# Designing a minibinder against a Nocardia nova NIPSNAP protein

The target was the NIPSNAP domain-containing protein from Nocardia nova.

Target sequence: MTNPIRGPGLRRLHANPHAATSVRRPAPYPAVAAIDRDRTMSDRRQYEIRRYRATPGQMGALLQRFRTHTAAILDRHMIRSVGYWVEHDDPDVLVYLVVHDGDPATNWSGFYADRDWIRAKEESEKAAGCALTTEVRTTMLSPVTGLPPFDSV

Starting binder sequence: QNRRAVLTARERREIAQFIRRVRRDARRGQVSAADRRRLKELAQYAENLLEQSNSETVAKYFRALMQLQDEIQAQQ

This is the structural model for those sequences.
Amino acid sequence: MTNPIRGPGLRRLHANPHAATSVRRPAPYPAVAAIDRDRTMSDRRQYEIRRYRATPGQMGALLQRFRTHTAAILDRHMIRSVGYWVEHDDPDVLVYLVVHDGDPATNWSGFYADRDWIRAKEESEKAAGCALTTEVRTTMLSPVTGLPPFDSV
Amino acid sequence: QNRRAVLTARERREIAQFIRRVRRDARRGQVSAADRRRLKELAQYAENLLEQSNSETVAKYFRALMQLQDEIQAQQ
């Protein structure tokens, strides 16, 4: 199994890095009932944008913790990575999008209690001499219908 | 550990009282927009504390706040 793409360097480009192989590309004009049924099934997933402000000087360590620990731990708690970016105008701000399989409260409770996460956080902070982030902000998102879905384009 | 990585006893009491009141209002379909905003603010605050420490107490309150958000959303 190859590592997932960890590229905040992907911008507006329509890269096809195996991000989506499913029926994420609906027909340009909707078929009557079949498309509505498929969209209704997918409308139950909740997406979440997470915006992390890295401690100055620590974005490299933060990204490395994601690459080596955090992304995999998120995934096993049903918090699946969609993409990672650094803000153009603020190199201390990491933005990433996830999708929840199941209940976000349950998923986050499991993640924050995960011993591998607790250890990874403690070890990285000891090595850096500080917390790697100073702020996290999140926004829960529901999909909308009738607009192109986020998938590899 | 940073000096602000925990919830004070006052904060815990206030959060617990807030959760209890808002959950009661949610069962009646009567959660105000102001309370929804405050709920989101409290969940963000708790999560920021979790990013600064591994406090089980903070994790407990964060979970309760997130669950309440999910309950309210499910009623919409």

All structures and binding effects described here were computed, and none was measured in a laboratory.

## The surface around target Y112

Carrying L50D/F62V, the modelled complex appeared far less stable than that of the starting design, which remained the parent sequence (the best design so far). Binder L50, on helix 2, had rested against target Y112, and F62, on helix 3, against target W108 and Y112. The variant could not be placed reliably on the target. Putting a charge beside these aromatic rings while shrinking a nonpolar partner probably spoiled the packing, although the two effects were not separated.

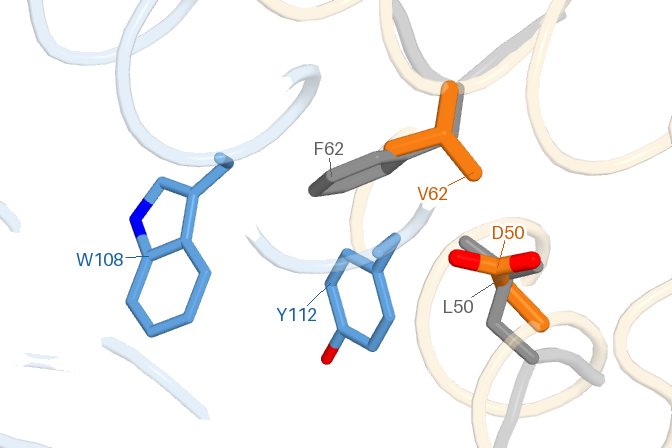
L50D/F62V laid onto the earlier pose near target W108 and Y112, with old side chains gray, new ones orange and target residues blue. Here and below, any dashes link polar atoms that lie close in one sampled model; the text goes by what most predictions agree on, which may be fewer bonds.

With L50F, predicted affinity went down, and the swap was dropped. The phenylalanine still lay against target Y112, but binder E51 lost its hydrogen bond and packing with target Y52. Nonpolar character was evidently not enough at position 50, where the bulkier ring may have disturbed its neighbour.

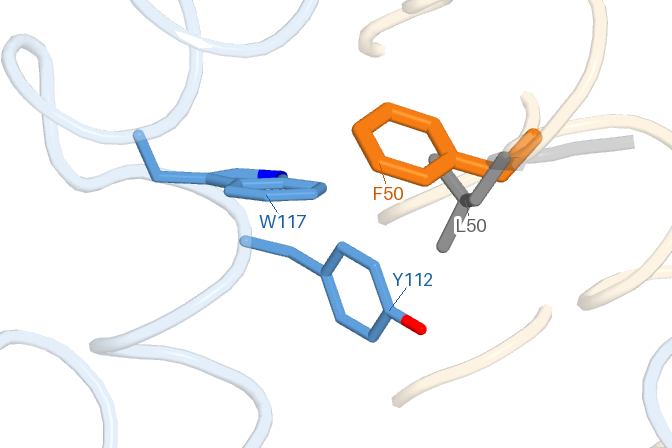
L50F with target Y112 and W117.

Carrying E47P/E51A, the binder was predicted to interact far more weakly than the parent sequence, and the pair was discarded. Both helix 2 glutamates had hydrogen-bonded to target Y112 and touched target V136. Binder E47 had also made a salt bridge with target R50, and E51 a hydrogen bond with target Y52. No trustworthy binding pose emerged for the variant. Neither replacement could supply those polar side-chain contacts, and proline may also have distorted the helix.

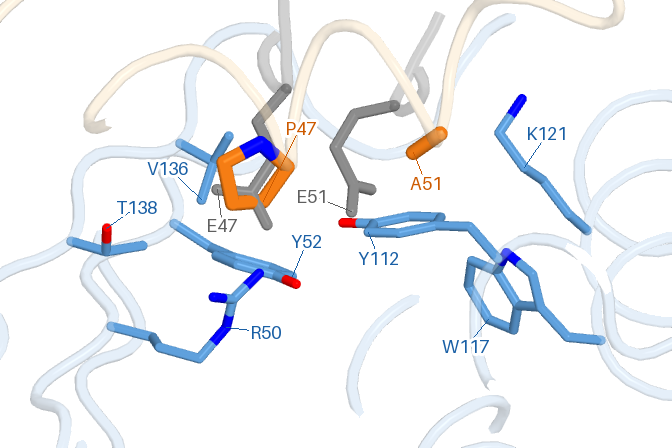
E47P/E51A laid onto the earlier pose, with target R50, Y52, Y112, W117, K121, V136 and T138.

## Helix 2, the adjoining loop and helix 3

The next step, Q44D, brought a predicted gain in complex formation and became the parent sequence. On helix 2, the glutamine had leaned on target R137 and hydrogen-bonded to target T138, whereas the shorter aspartate only grazed them. The binder shifted, and its K40 gained a hydrogen bond to target T138. The benefit may have come from this repositioning, or from placing a negative charge near target R137.

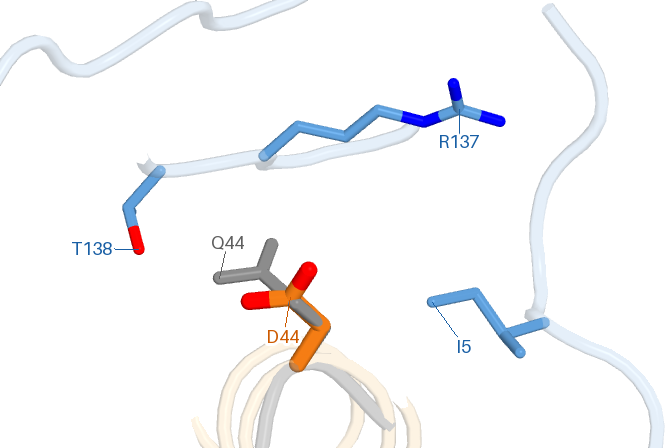
Q44D with target I5, R137 and T138, the old binder laid onto the new pose.

The N54S variant was expected to bind less avidly than the parent sequence, so asparagine stayed. From the loop after helix 2, binder N54 had touched target I118 and hydrogen-bonded to target E122. Serine kept the packing but lost the bond, presumably for lack of reach. The pose moved, and a new hydrogen bond from the backbone of binder Q52 to target K121 apparently did not compensate.

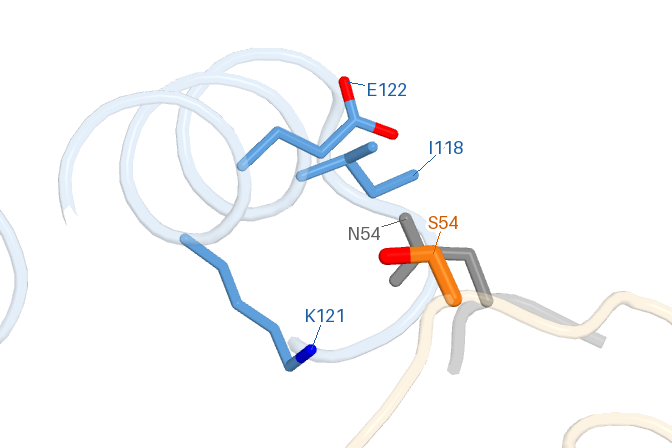
N54S with target I118, K121 and E122.

For A43R/R63K, the prediction was an improvement, and both swaps were carried forward. Binder A43, on helix 2, had made no lasting contact. Arginine reached target T138 and formed a salt bridge with target E48, although it also approached the positive target R50. On helix 3, K63 touched target S109 just as R63 had. Binder D44 engaged target R137 and the T138 backbone, while binder K40 traded its bond to T138 for packing against target T139. The new contacts suggested position 43 as the source of the gain, but neither swap was tested alone.

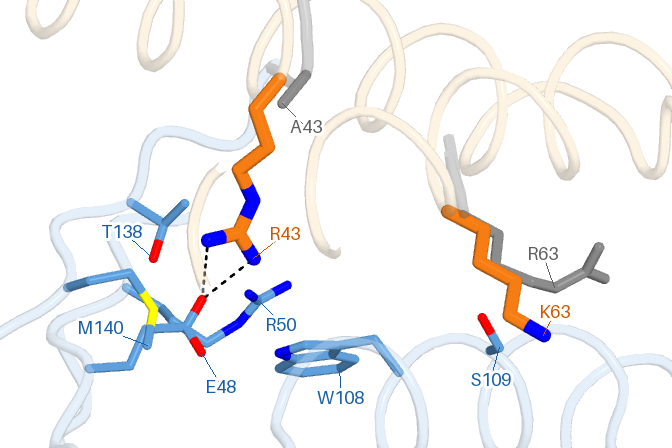
A43R/R63K with target E48, R50, W108, S109, T138 and M140.

Carrying E47G/Q52I, both on helix 2, the computed complex appeared less stable than that of the parent sequence, and neither swap was kept. Glycine gave up the salt bridge to target R50 and the contacts with target Y112, and binder R43 lost its salt bridge too. Binder I52 hydrogen-bonded to target K121, but through its backbone, which required no particular side chain. Losing the glutamate was the likelier cause, perhaps compounded by glycine's tendency to loosen helices.

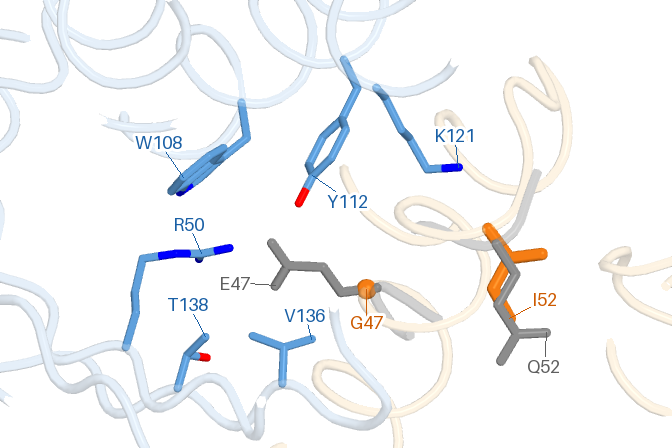
E47G/Q52I with target R50, W108, Y112, K121, V136 and T138.

With D44P/K63E/M66N/Q69K, predicted affinity fell sharply, and the parent sequence stood. Binder D44 had engaged target R137 and T138. Along helix 3, K63 had touched target S109, M66 had covered target P104 and A105, and Q69 had skimmed target M140. The variant had no dependable pose. A proline in helix 2, altered charges and the loss of a nonpolar side chain were all plausible causes that this step could not distinguish.

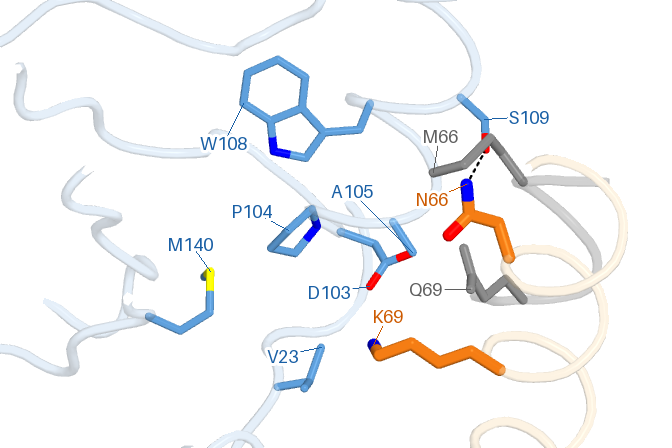
The M66N/Q69K swaps with target V23, D103, P104, A105, W108, S109 and M140.

## Contacts with the target's strands and aromatic rings

Carrying E51I, the binder formed a predicted interaction that matched that of the parent sequence, and the swap was not adopted. Isoleucine lost the hydrogen bonds to target Y52 and Y112, but lay against target Y112 and V136 and kept the backbone bond to target K121. Binder M66 also gained contact with target W108. Nonpolar packing seemed to make up for the missing polar contacts.

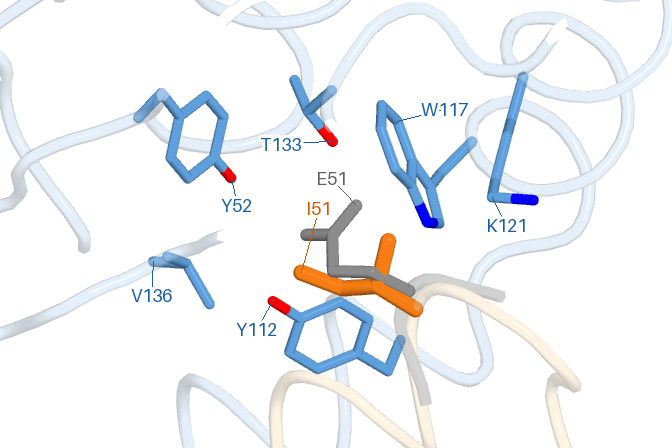
E51I with target Y52, Y112, W117, K121, T133 and V136.

Q52N made no appreciable difference to modelled complex formation, so glutamine remained. Either amide only brushed target K121, and shortening such a lightly engaged side chain probably left little to gain or lose.

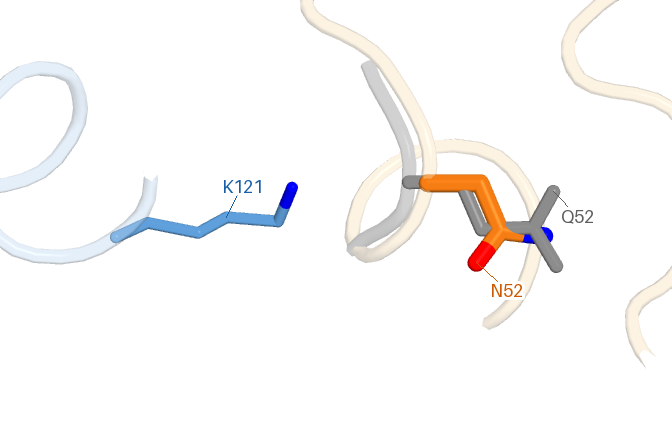
Q52N with target K121, the old binder laid onto the new pose.

The D44P variant was expected to bind far less avidly than the parent sequence and was set aside. Aspartate had packed against target R137 and hydrogen-bonded to the backbone of target T138; with proline, no reliable placement was found. Lacking a backbone amide hydrogen, proline probably disrupted helix 2 where it met the target strand. This swap alone was enough to account for the earlier four-swap loss, leaving the effects of its three companions unknown.

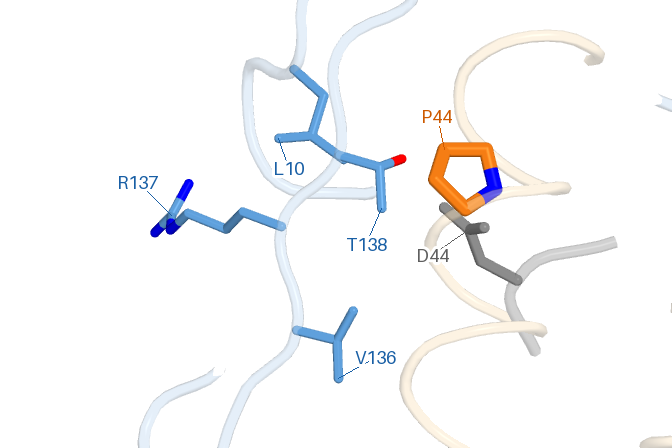
D44P with target L10, V136, R137 and T138.

For E47R/F62D, the prediction was a large setback, and the parent sequence was retained. Binder E47 had paired with target R50, and binder F62 had sat against target W108 and Y112. The variant yielded no convincing pose to inspect. By inference, arginine turned an attraction into a repulsion while aspartate put a charge on an aromatic surface, and either could have done the damage.

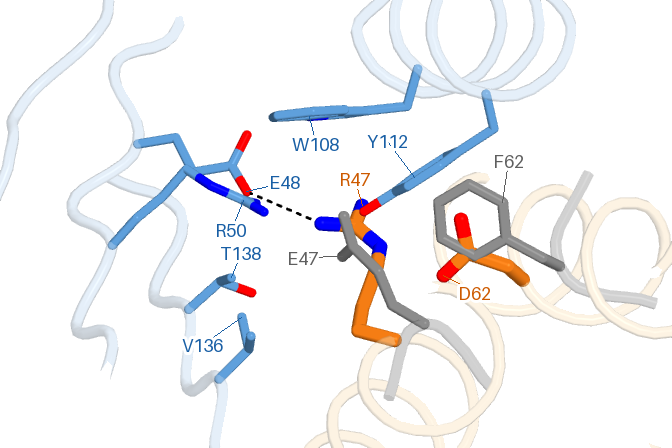
E47R/F62D with target E48, R50, W108, Y112, V136 and T138.

## Helix 3 and the target from D103 to S109

Carrying M66S/D70S, the modelled complex appeared about as stable as that of the parent sequence, which was left unchanged. Binder S66 kept contact with target A105 but not P104. Binder D70 had touched target P104 and bonded to the A105 backbone, while sitting near the likewise negative target D103; S70 hydrogen-bonded to D103 instead. Binder Q52 also gained a bond to the backbone of target T133. Reduced repulsion and new hydrogen bonds may have balanced the lost contacts.

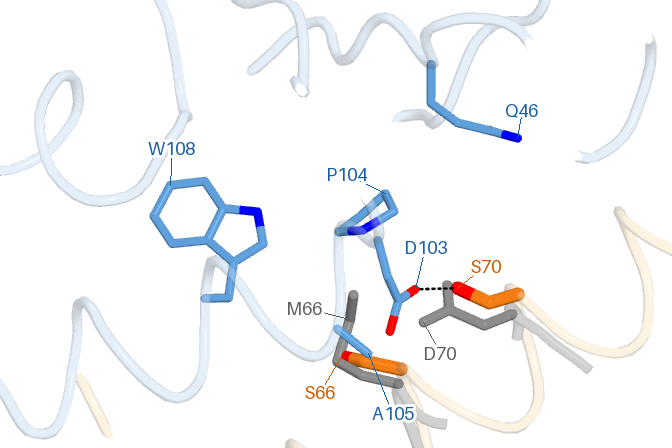
M66S/D70S with target Q46, D103, P104, A105 and W108.

With D70K, computed affinity went down, and aspartate stayed. Lysine formed a salt bridge with target D103, but surrendered the packing against target P104 and the hydrogen bond to the target A105 backbone. An exposed salt bridge often contributes little, and the long side chain may have fitted this spot less well than aspartate or serine. The contacts alone did not settle the matter.

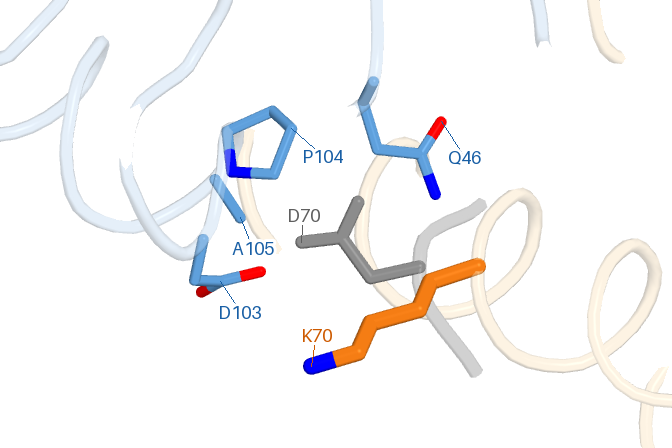
D70K with target Q46, D103, P104 and A105.

Carrying K63I, the binder was predicted to interact more strongly than the parent sequence, and the swap was kept. Lysine had touched only target S109, whereas isoleucine also met target W108. A branched nonpolar side chain plausibly extended the hydrophobic patch beside binder F62. The gain came even though binder R43 lost its salt bridge with target E48.

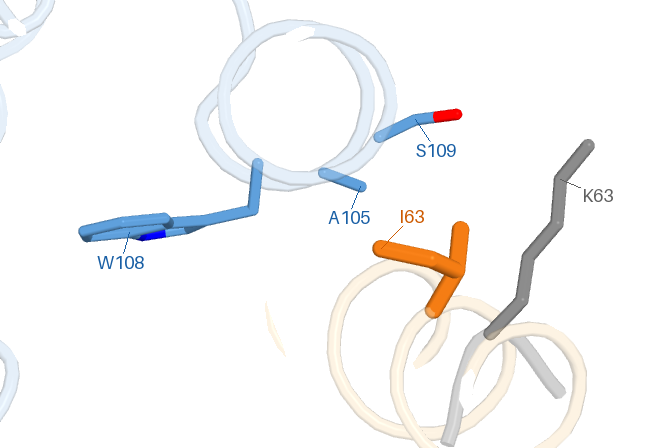
K63I with target A105, W108 and S109.

## Across the binder's helices

N48S/E51N/M66V/Q73I brought a predicted gain in complex formation, and all four swaps entered the parent sequence. On helix 2, S48 kept the hydrogen bond to the backbone of target V136 and added packing against target E135. Binder N51 retained the bonds to target Y112 and K121 but not to target Y52. On helix 3, V66 covered target P104 and A105 as methionine had, and I73 replaced a hydrogen bond to target S142 with nonpolar contact on target M140.

The binder also shifted: its R43 regained the salt bridge with target E48 while losing a hydrogen bond to target T138, and its Q52 reached target A131. Smaller side chains and added nonpolar contact may have improved the fit, but no single swap could be credited.

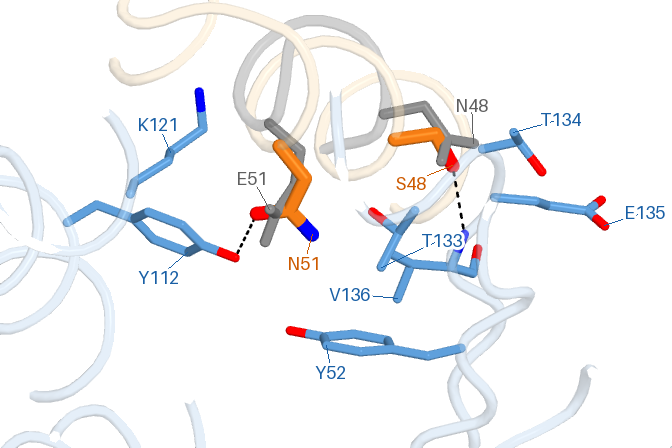
The N48S/E51N swaps with target Y52, Y112, K121, T133, T134, E135 and V136.

The A26V variant was expected to bind about as well as the parent sequence and was not carried forward. Although the pose moved, neither residue at this helix 1 position made persistent contact with the target, which probably explained the neutral result.

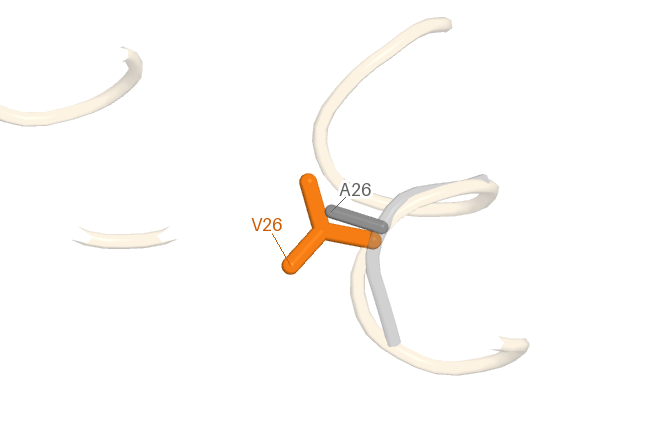
A26V, the old binder laid onto the new pose, with no target residue near enough to be drawn.

## The interface as a whole

The best design carried A43R/Q44D/N48S/E51N/R63I/M66V/Q73I. It was predicted to bind far better than the starting design, and its interface was modelled with confidence.

Final binder sequence: QNRRAVLTARERREIAQFIRRVRRDARRGQVSAADRRRLKELRDYAESLLNQSNSETVAKYFIALVQLQDEIIAQQ

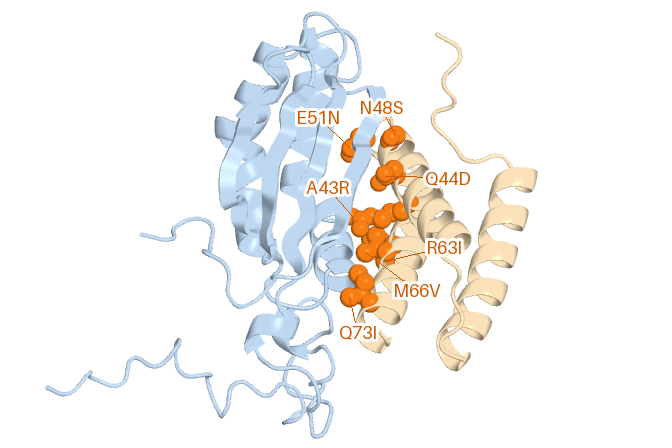
The whole final complex, with the target pale blue, the binder pale orange and side chains that differ from the start as orange spheres.

The predictions favored a nonpolar patch over target W108 and Y112, made from binder L50, F62 and I63. In the best design, binder V66 continued this surface over target P104 and A105, and I73 reached target M140, although these two were adopted only within a group.

Along helix 2, the predictions favored E47 facing target R50 and Y112, and aspartate at position 44 beside target R137 and T138. Binder R43 near target E48, and S48 at the target V136 backbone, had support only from combined swaps. In the loop, N54, which reached target E122, was preferred to serine. Binder position 51 accepted polar or nonpolar side chains, and positions 26 and 52 tolerated conservative swaps.

The predictions argued against proline at binder position 44, phenylalanine at 50 and lysine at 70, despite the salt bridge that lysine made. They also disfavored every combination that removed binder E47 or placed aspartate against the target's aromatic patch.